Designing a minibinder against a nucleoside triphosphate pyrophosphatase

The target is a nucleoside triphosphate pyrophosphatase from the bacterial candidate phyla.

Target sequence: MPKIILASQSKQRLNLVKTLNLPIEILPADIDEQAVLFFDQYDKAEKIALAKAQKVAETENDAIIIAADTFCYLQGKILEKPKTLDEAREMLHFQSGQKIEVLTGYAFLNTKTNLSKSGCEKILVEMRRLSEAEIERYVNTEPVLTWSAAFSPAYDSGMALIKNIKGNLTAFTHGLPIDLLVNFLEPVR

Starting binder sequence: QELPEIFIKVILDDFSVEGKQKALKKVYKELKKLGEDFILYTTLIDKKNPKKTEPVRYRHYPDR

Here is the predicted structure of the unmutated complex.
């Protein structure tokens, strides 16, 4: 059984990978994400995940490396954390009634065999049409400045903003497509 | 089922991350008009130091 390394500080990704009941090491990748070149938003997610995996691979000869990168995308914009409550309101209005893209880039690398699998999982999140009153209640009762896109489905009130989801479940909930990871690990288990 | 491979060299005055990123977006925008799947190999070349190159690969699928 090769060493398995999660190249991420994400608690959600670690909690998910732990469910495989395999020894997991954490070694966050030290890359400059701003320097990663890409052609479009899907390529960006994949290339950042690849860069993270490749960085960790530089020091690991017999390991399986798991890397990922997740962000929200709507109408040409990556939705970062709002800096003010007014920005949070604007962000929620922007997303109201829209289909937003949650993009999870992933990269799995076996450094002994040089086998790899990478890509981008696109999750379409259909937002409910949010009333002005609903947005005001959410902004005033939730820590919206702590979340990219000004909301989080991981907290109960955030789930109520969503009408429908299409795509890979754990790529959305945990930022890692566990089904693809299991398939990549199966030959060595 | 092989995809067509397209090789492009781009000579840049501005070899900063921003300059390189702008060039890739321009190349992708023009090639996307072909309406077909392809593998793109772009080599970015610093006009001020032509030995300094940066290869960037992209695989285009219509369903992305």
């Amino acid at each position: 059984m090769p060493k398995i390394i999660l190249a991420s500080q994400s608690k959600q990704r670690l909690n998910l990978v732990k469910t495989l009941n395999l020894p997991i090491e954490i070694l966050p990748a030290d890359i400059d994400e701003q320097a990663v070149l890409f052609f479009d938003q899907y390529d960006k997610a994949e290339k950042i995940a690849l860069a993270k995996a490749q960085k960790v691979a530089e020091t690991e000869n017999d390991a399986i490396i798991i890397a990922a990168d997740t962000f929200c995308y709507l109408q040409g914009k990556i939705l970062e954390k709002p800096k003010t409550l007014d920005e949070a309101r604007e962000m929620l209005h922007f997303q109201s009634g829209q289909k937003i893209e949650v993009l999870t880039g992933y990269a799995f690398l076996n450094t002994k065999t040089n086998l790899s699998k990478s890509g981008c999982e696109k999750i379409l999140v259909e937002m409910r049409r949010l009333s002005e009153a609903e947005i005001e209640r959410y902004v005033n009762t939730e820590p919206v400045l702590t979340w990219s896109a000004a909301f989080s489905p991981a907290y109960d009130s955030g789930m109520a903003l969503i009408k429908n989801i299409k795509g890979n479940l754990t790529a959305f909930t945990h930022g890692l497509p566990i089904d693809l990871l299991v398939n990549f690990l199966e030959p060595v288990r | 089922q092989e995809l067509p491979e397209i090789f492009i060299k781009v000579i840049l005055d501005d070899f900063s991350v921003e300059g390189k990123q702008k060039a890739l977006k321009k190349v992708y925008k023009e090639l996307k008009k072909l309406g077909e799947d392809f593998i793109l190999y772009t080599t970015l070349i610093d006009k001020k130091n032509p030995k300094k190159t940066e290869p960037v690969r992209y695989r285009h699928y219509p369903d992305r």

Every structure and binding effect described here is predicted by computation, not measured.

1. The binder's Gln21 rests on target Phe38 and hydrogen-bonds to its backbone, Leu24 lies against target Leu37 and Phe39, and Tyr58 meets target Phe39, Asp40 and Asp43, hydrogen-bonding to Asp40. Is a design that changes glutamine 21 to isoleucine, leucine 24 to methionine and tyrosine 58 to asparagine expected to bind worse than the start? Yes, far worse, so the start remains the working design. No reliable bound arrangement emerges. Losing the glutamine's hydrogen bond and the tyrosine's ring may both contribute.

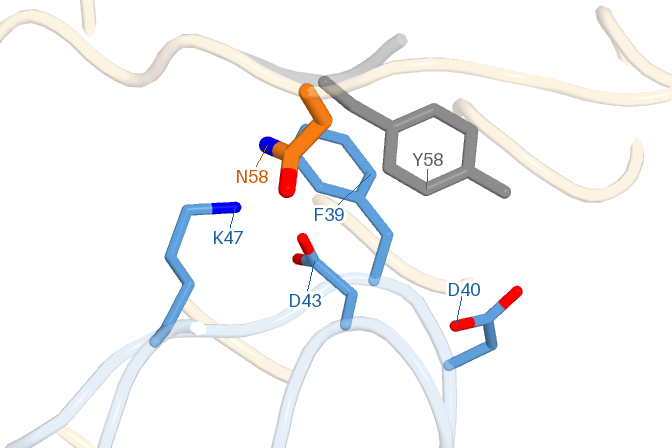
Tyrosine 58 to asparagine, overlaid on the earlier pose, with the old side chain gray, the new one orange, and target Phe39, Asp40, Asp43 and Lys47 blue. Each close-up shows one of several predicted models, with close polar atoms joined by dashes; the text counts only contacts that most of the models share.

2. Binder Val17 sits against target Ala35, while Glu54 grazes target Leu37 and Arg64 grazes target Tyr42 and Cys120. Does changing valine 17 to isoleucine, glutamate 54 to lysine and arginine 64 to valine compromise predicted binding relative to the working design? Yes, severely. The binder's placement becomes uncertain, and the modest original contacts do not explain so large a loss.

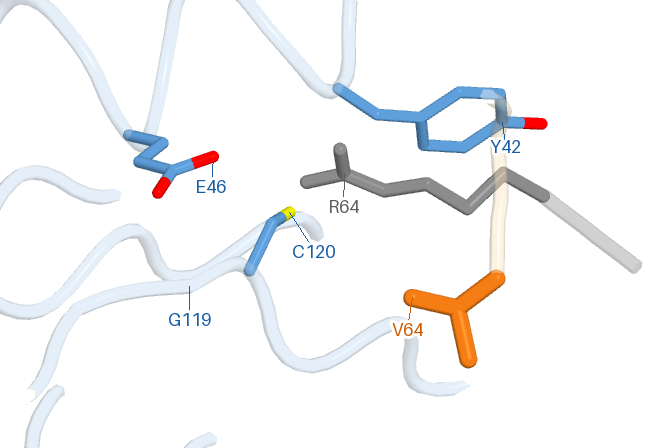
Arginine 64 to valine, overlaid on the earlier pose near target Tyr42 and Cys120.

3. Binder Gln21 holds target Phe38, while on the binder's second strand Leu40 contacts target Phe39 and Leu44 just reaches target Leu37. Is a design changing glutamine 21 to valine, leucine 40 to phenylalanine and leucine 44 to histidine predicted to bind more strongly? No, it appears to bind far more weakly, with no dependable structure for the complex. Valine cannot make the glutamine's side-chain hydrogen bond, which may be part of the cause.

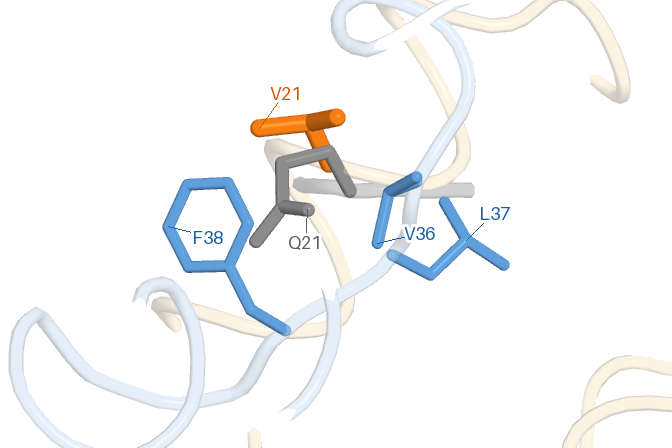
Glutamine 21 to valine, overlaid on the earlier pose beside target Val36, Leu37 and Phe38.

4. Binder Leu24 touches target Leu37 and Phe39, whereas Leu44 and Arg64 make only glancing contacts. Does changing leucine 24 to phenylalanine, leucine 44 to arginine and arginine 64 to lysine render the binder less effective? Yes, it is predicted to be much less effective at binding. The new contacts cannot be trusted, but crowding at position 24 or a charge near target Leu37 could be responsible.

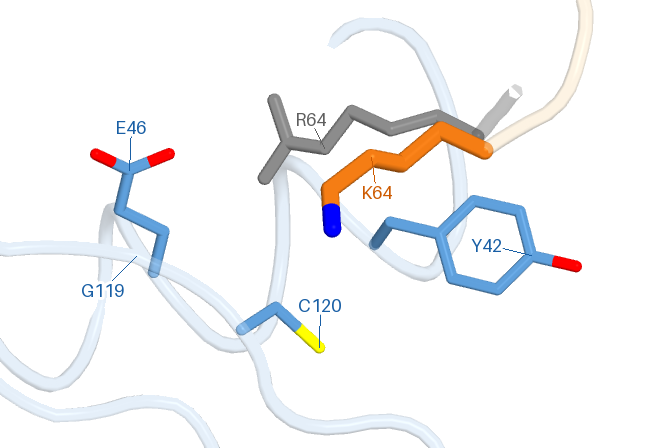
Arginine 64 to lysine, overlaid on the earlier pose near target Tyr42 and Cys120.

5. Leu24 reaches from the binder's helix to target Leu37 and Phe39. Does changing leucine 24 to alanine, on its own, reduce affinity? Yes, computed affinity falls sharply, and the binder has no well-defined place on the target. A methyl group is probably too short to fill the space between these hydrophobic residues. This lone replacement shows that Leu24 itself matters in the predictions.

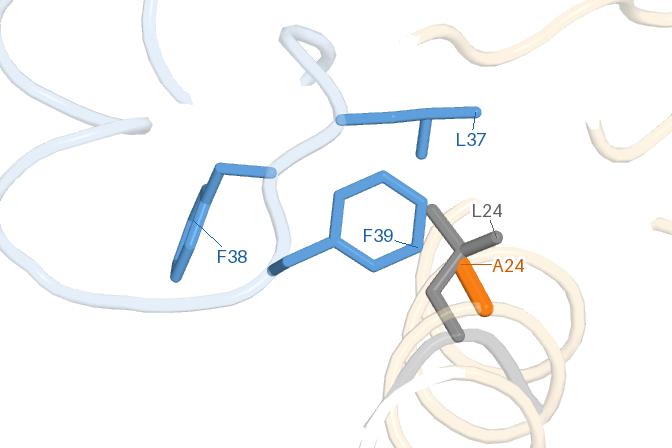
Leucine 24 to alanine beside target Leu37, Phe38 and Phe39.

6. Binder Lys20 lies against target Leu37, and Tyr58 covers target Phe39 while hydrogen-bonding to Asp40. Could you check whether changing lysine 20 to isoleucine and tyrosine 58 to histidine gives the target a stronger partner than the working design? No, the predicted partner is far weaker, and its position is unresolved. Histidine may be too short to reach Asp40, and branched isoleucine may fit less well than flexible lysine.

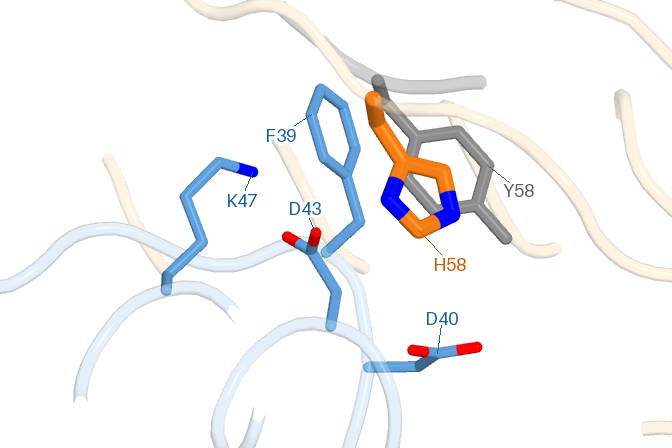
Tyrosine 58 to histidine among target Phe39, Asp40, Asp43 and Lys47.

7. Binder Lys20, Leu24 and, faintly, Glu54 all touch target Leu37. Is a design changing lysine 20 to histidine, leucine 24 to tyrosine and glutamate 54 to isoleucine expected to bind worse? Yes, far worse. No convincing complex forms in the prediction. Two new rings could crowd Leu37, although the three replacements cannot be judged separately.

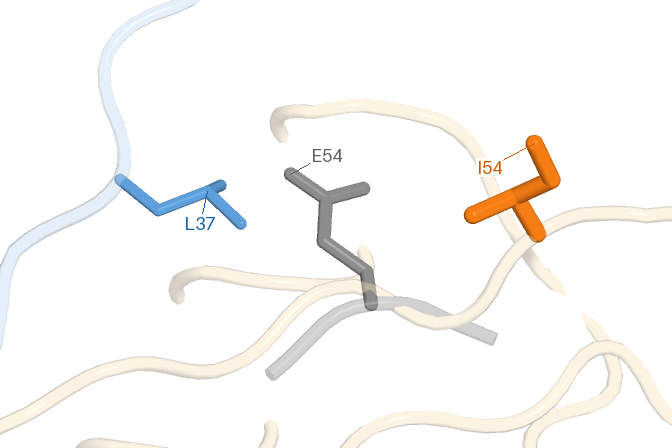
Glutamate 54 to isoleucine, overlaid on the earlier pose beside target Leu37.

8. Binder Ile11 and Leu31 have no consistent contact with the target, and Thr42, on the second strand, only brushes target Phe39. Does changing isoleucine 11 to valine, leucine 31 to isoleucine and threonine 42 to valine compromise predicted binding? No, it is an improvement, and all three enter the working design. Val42 now presses against Phe39, binder Arg64 settles against target Tyr42, and positions 11 and 31 stay out of the interface. Trading a hydroxyl for a methyl plausibly suits the phenyl ring without adding bulk, though the other replacements may help through the fold.

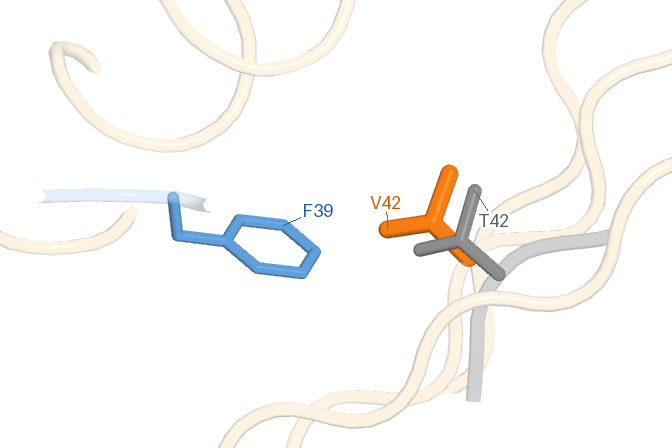
Threonine 42 to valine beside target Phe39.

9. Binder Gln21 holds target Phe38, Tyr28 contacts target Phe39 and hydrogen-bonds to Asp40, and Arg64 leans on target Tyr42. Is a design changing glutamine 21 to phenylalanine, tyrosine 28 to isoleucine and arginine 64 to tryptophan predicted to bind more strongly? No, it appears to bind much more weakly and cannot be placed reliably. The added hydrophobic surface presumably fails to make up for the lost hydrogen-bonding groups.

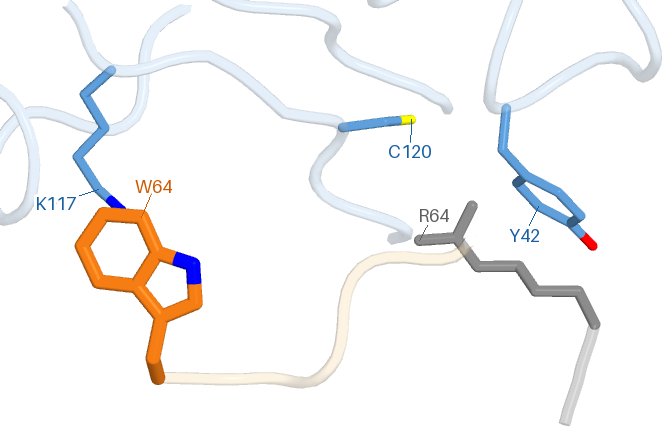
Arginine 64 to tryptophan, overlaid on the earlier pose near target Tyr42, Lys117 and Cys120.

10. Binder Gln21 hydrogen-bonds to the backbone of target Phe38, and binder Leu40 adjoins target Phe39. Does changing glutamine 21 to valine and leucine 40 to tryptophan render the binder less effective? Yes, its modelled binding is far poorer, with no trustworthy arrangement. Like design 3, this one removes a hydrogen-bonding side chain and puts a large ring at position 40, so either could be at fault.

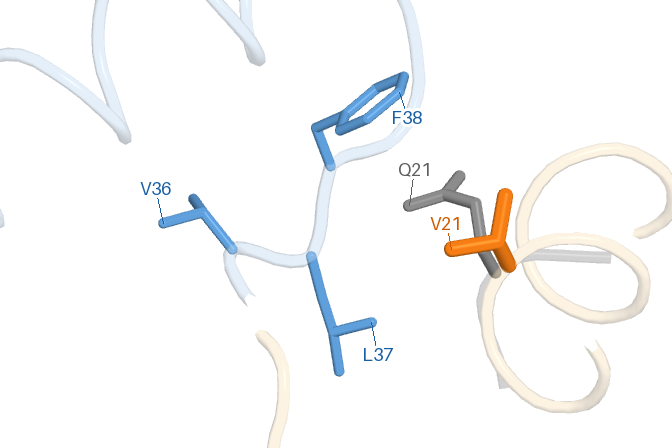
Glutamine 21 to valine, overlaid on the earlier pose next to target Val36, Leu37 and Phe38.

11. In the working design, Glu54 on the binder's third strand now rests against target Leu37. Does changing glutamate 54 to valine reduce affinity? No, predicted affinity increases, and Val54 is carried forward. The valine only skims Leu37, so closer contact does not explain the gain. Removing a charge beside a hydrophobic residue may help, as may valine's preference for strands. The similar isoleucine in design 7 may have been outweighed by the replacements accompanying it.

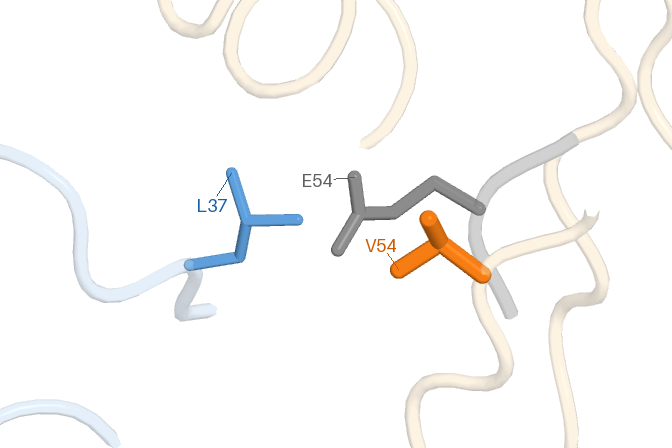
Glutamate 54 to valine beside target Leu37.

12. Binder Leu24 contacts target Leu37 and Phe39, and Tyr28 lies against target Phe39 and Asp40, now without its hydrogen bond. Can you tell whether changing leucine 24 to arginine and tyrosine 28 to serine gives the target a stronger partner? No, a much weaker one is predicted, with an uncertain binding position. A charge beside the hydrophobic patch and the loss of a covering ring are both likely penalties.

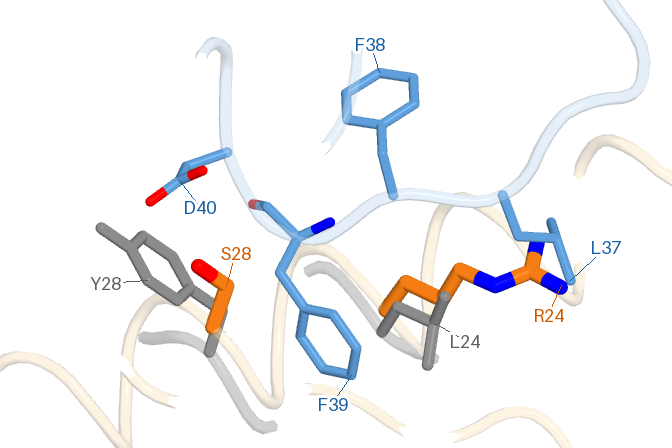
Leucine 24 to arginine and tyrosine 28 to serine, overlaid on the earlier pose by target Leu37, Phe38, Phe39 and Asp40.

13. Binder Leu24 and Tyr58 both touch target Phe39, from the helix and the third strand respectively. Is a design changing leucine 24 to tryptophan and tyrosine 58 to histidine expected to bind worse? Yes, far worse, and no clear complex emerges. Tryptophan may be too bulky for a space that suits leucine, while histidine may lose the bond to target Asp40.

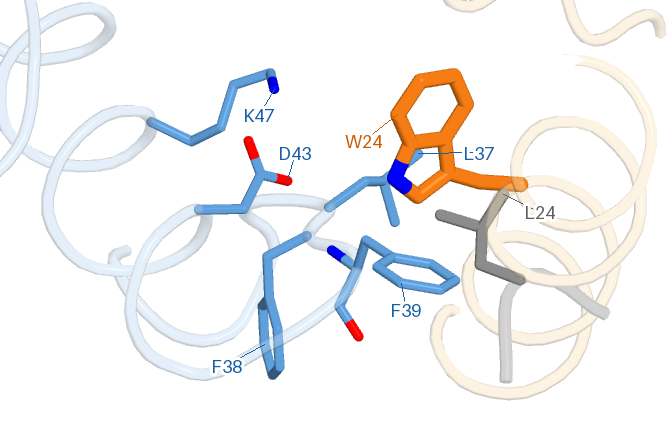
Leucine 24 to tryptophan near target Leu37, Phe38 and Phe39.

14. On the binder's third strand, Pro55 makes no lasting target contact, and Arg57 hydrogen-bonds through its backbone to target Lys47. Does changing proline 55 to threonine and arginine 57 to serine compromise predicted binding? No, it improves it, and both join the working design. Ser57 keeps the backbone bond, Thr55 stays off the target, and binder Val56 gains contact with target Leu37. Removing proline may relax the strand, or removing arginine may ease repulsion from Lys47; neither effect is isolated.

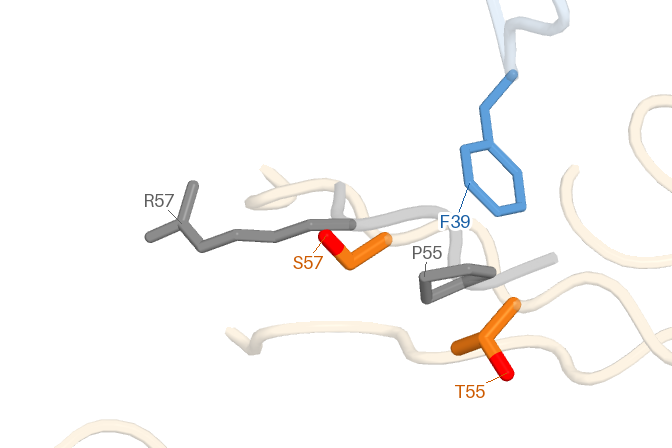
Arginine 57 to serine and proline 55 to threonine, with target Phe39.

15. Binder Gln21 and now Lys25 contact target Phe38, while Val56 sits against target Leu37 and Phe39. Is a design changing glutamine 21 to phenylalanine, lysine 25 to phenylalanine and valine 56 to tryptophan predicted to bind more strongly? No, it appears far weaker, with no settled position on the target. Three large rings may overfill the interface, and the glutamine's hydrogen-bonding amide is again gone.

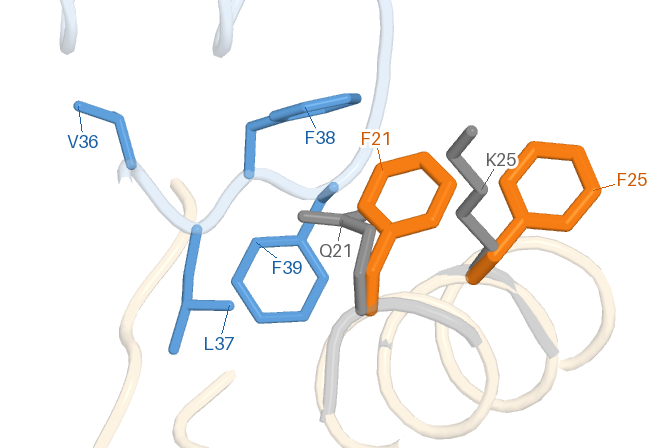
Glutamine 21 to phenylalanine and lysine 25 to phenylalanine, overlaid on the earlier pose by target Leu37, Phe38 and Phe39.

16. The backbone of binder Ser57 bonds to target Lys47, Tyr58 meets target Phe39, Asp40 and Asp43, and Arg64 lies on target Tyr42, now hydrogen-bonding to the backbone of target Cys120. Does changing serine 57 to tyrosine, tyrosine 58 to threonine and arginine 64 to leucine render the binder less effective? Yes, predicted binding is much poorer. Tyr57 retains the backbone bond. Thr58 still touches Phe39 but hydrogen-bonds to Asp43 instead of Asp40, and Leu64 gives up the arginine's contacts, merely grazing target Lys122. The losses at positions 58 and 64 are the likeliest causes.

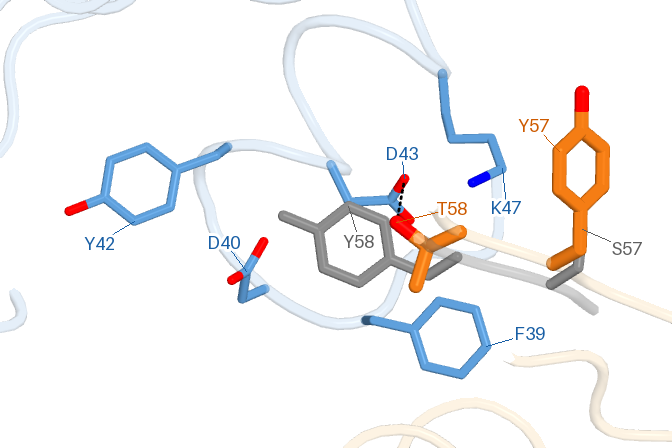
Tyrosine 58 to threonine and serine 57 to tyrosine among target Phe39, Asp40, Asp43 and Lys47.

17. Binder Gln1 has no regular target contact, Val56 touches target Leu37 and Phe39, and Tyr58 spans target Phe39, Asp40 and Asp43. Does changing glutamine 1 to aspartate, valine 56 to leucine and tyrosine 58 to histidine reduce affinity? Yes, computed affinity decreases, and the working design stays unchanged. Leu56 keeps the valine's contacts and adds target Lys47. His58 touches Phe39 and hydrogen-bonds to Asp43 but loses Asp40, which may outweigh the added contact.

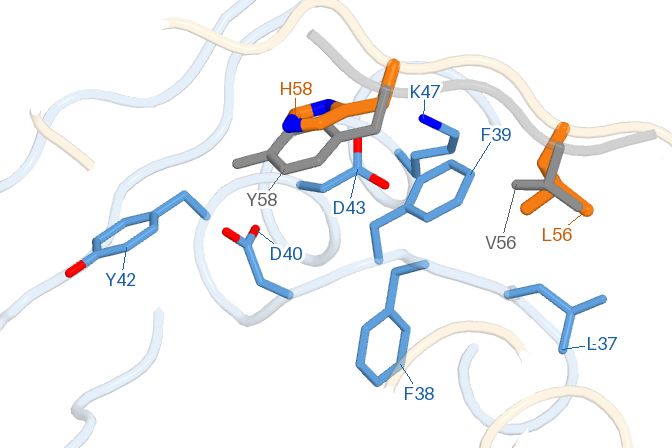
Tyrosine 58 to histidine and valine 56 to leucine among target Leu37, Phe39, Asp40, Asp43 and Lys47.

The best design overall is design 14, which carries isoleucine 11 to valine, leucine 31 to isoleucine, threonine 42 to valine, glutamate 54 to valine, proline 55 to threonine and arginine 57 to serine. It is predicted to bind far better than the start, with a confidently modelled interface.

Final binder sequence: QELPEIFIKVVLDDFSVEGKQKALKKVYKEIKKLGEDFILYVTLIDKKNPKKTVTVSYRHYPDR

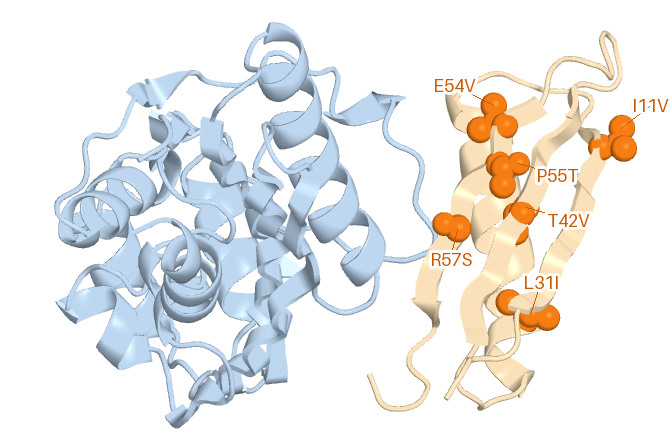
The whole final complex, with the target pale blue, the binder pale orange and the side chains that differ from the start as orange spheres.

The predictions favor a binder that fits closely around the target loop from Leu37 to Asp40. Medium-sized aliphatic side chains at binder Leu24, Leu40, Val42 and Val56 gather around target Phe39, along with the rings of binder Tyr28 and Tyr58. From the helix, Val17, Lys20 and Lys25 meet target Ala35, Leu37 and Phe38 respectively. The favored polar anchors are a glutamine at 21 for the backbone of target Phe38, a tyrosine at 58 for target Asp40, an arginine at 64 for the backbone of target Cys120, and the binder's backbone at 57 for target Lys47. The third strand does better with valine at 54 and with the pair Thr55 and Ser57.

The predictions argue most directly against shrinking Leu24 to alanine or keeping glutamate at 54. With less certainty, because the replacements come in groups, they also argue against adding large rings or charges around target Leu37 and Phe39, and against giving up binder Gln21, Tyr28, Tyr58 or Arg64.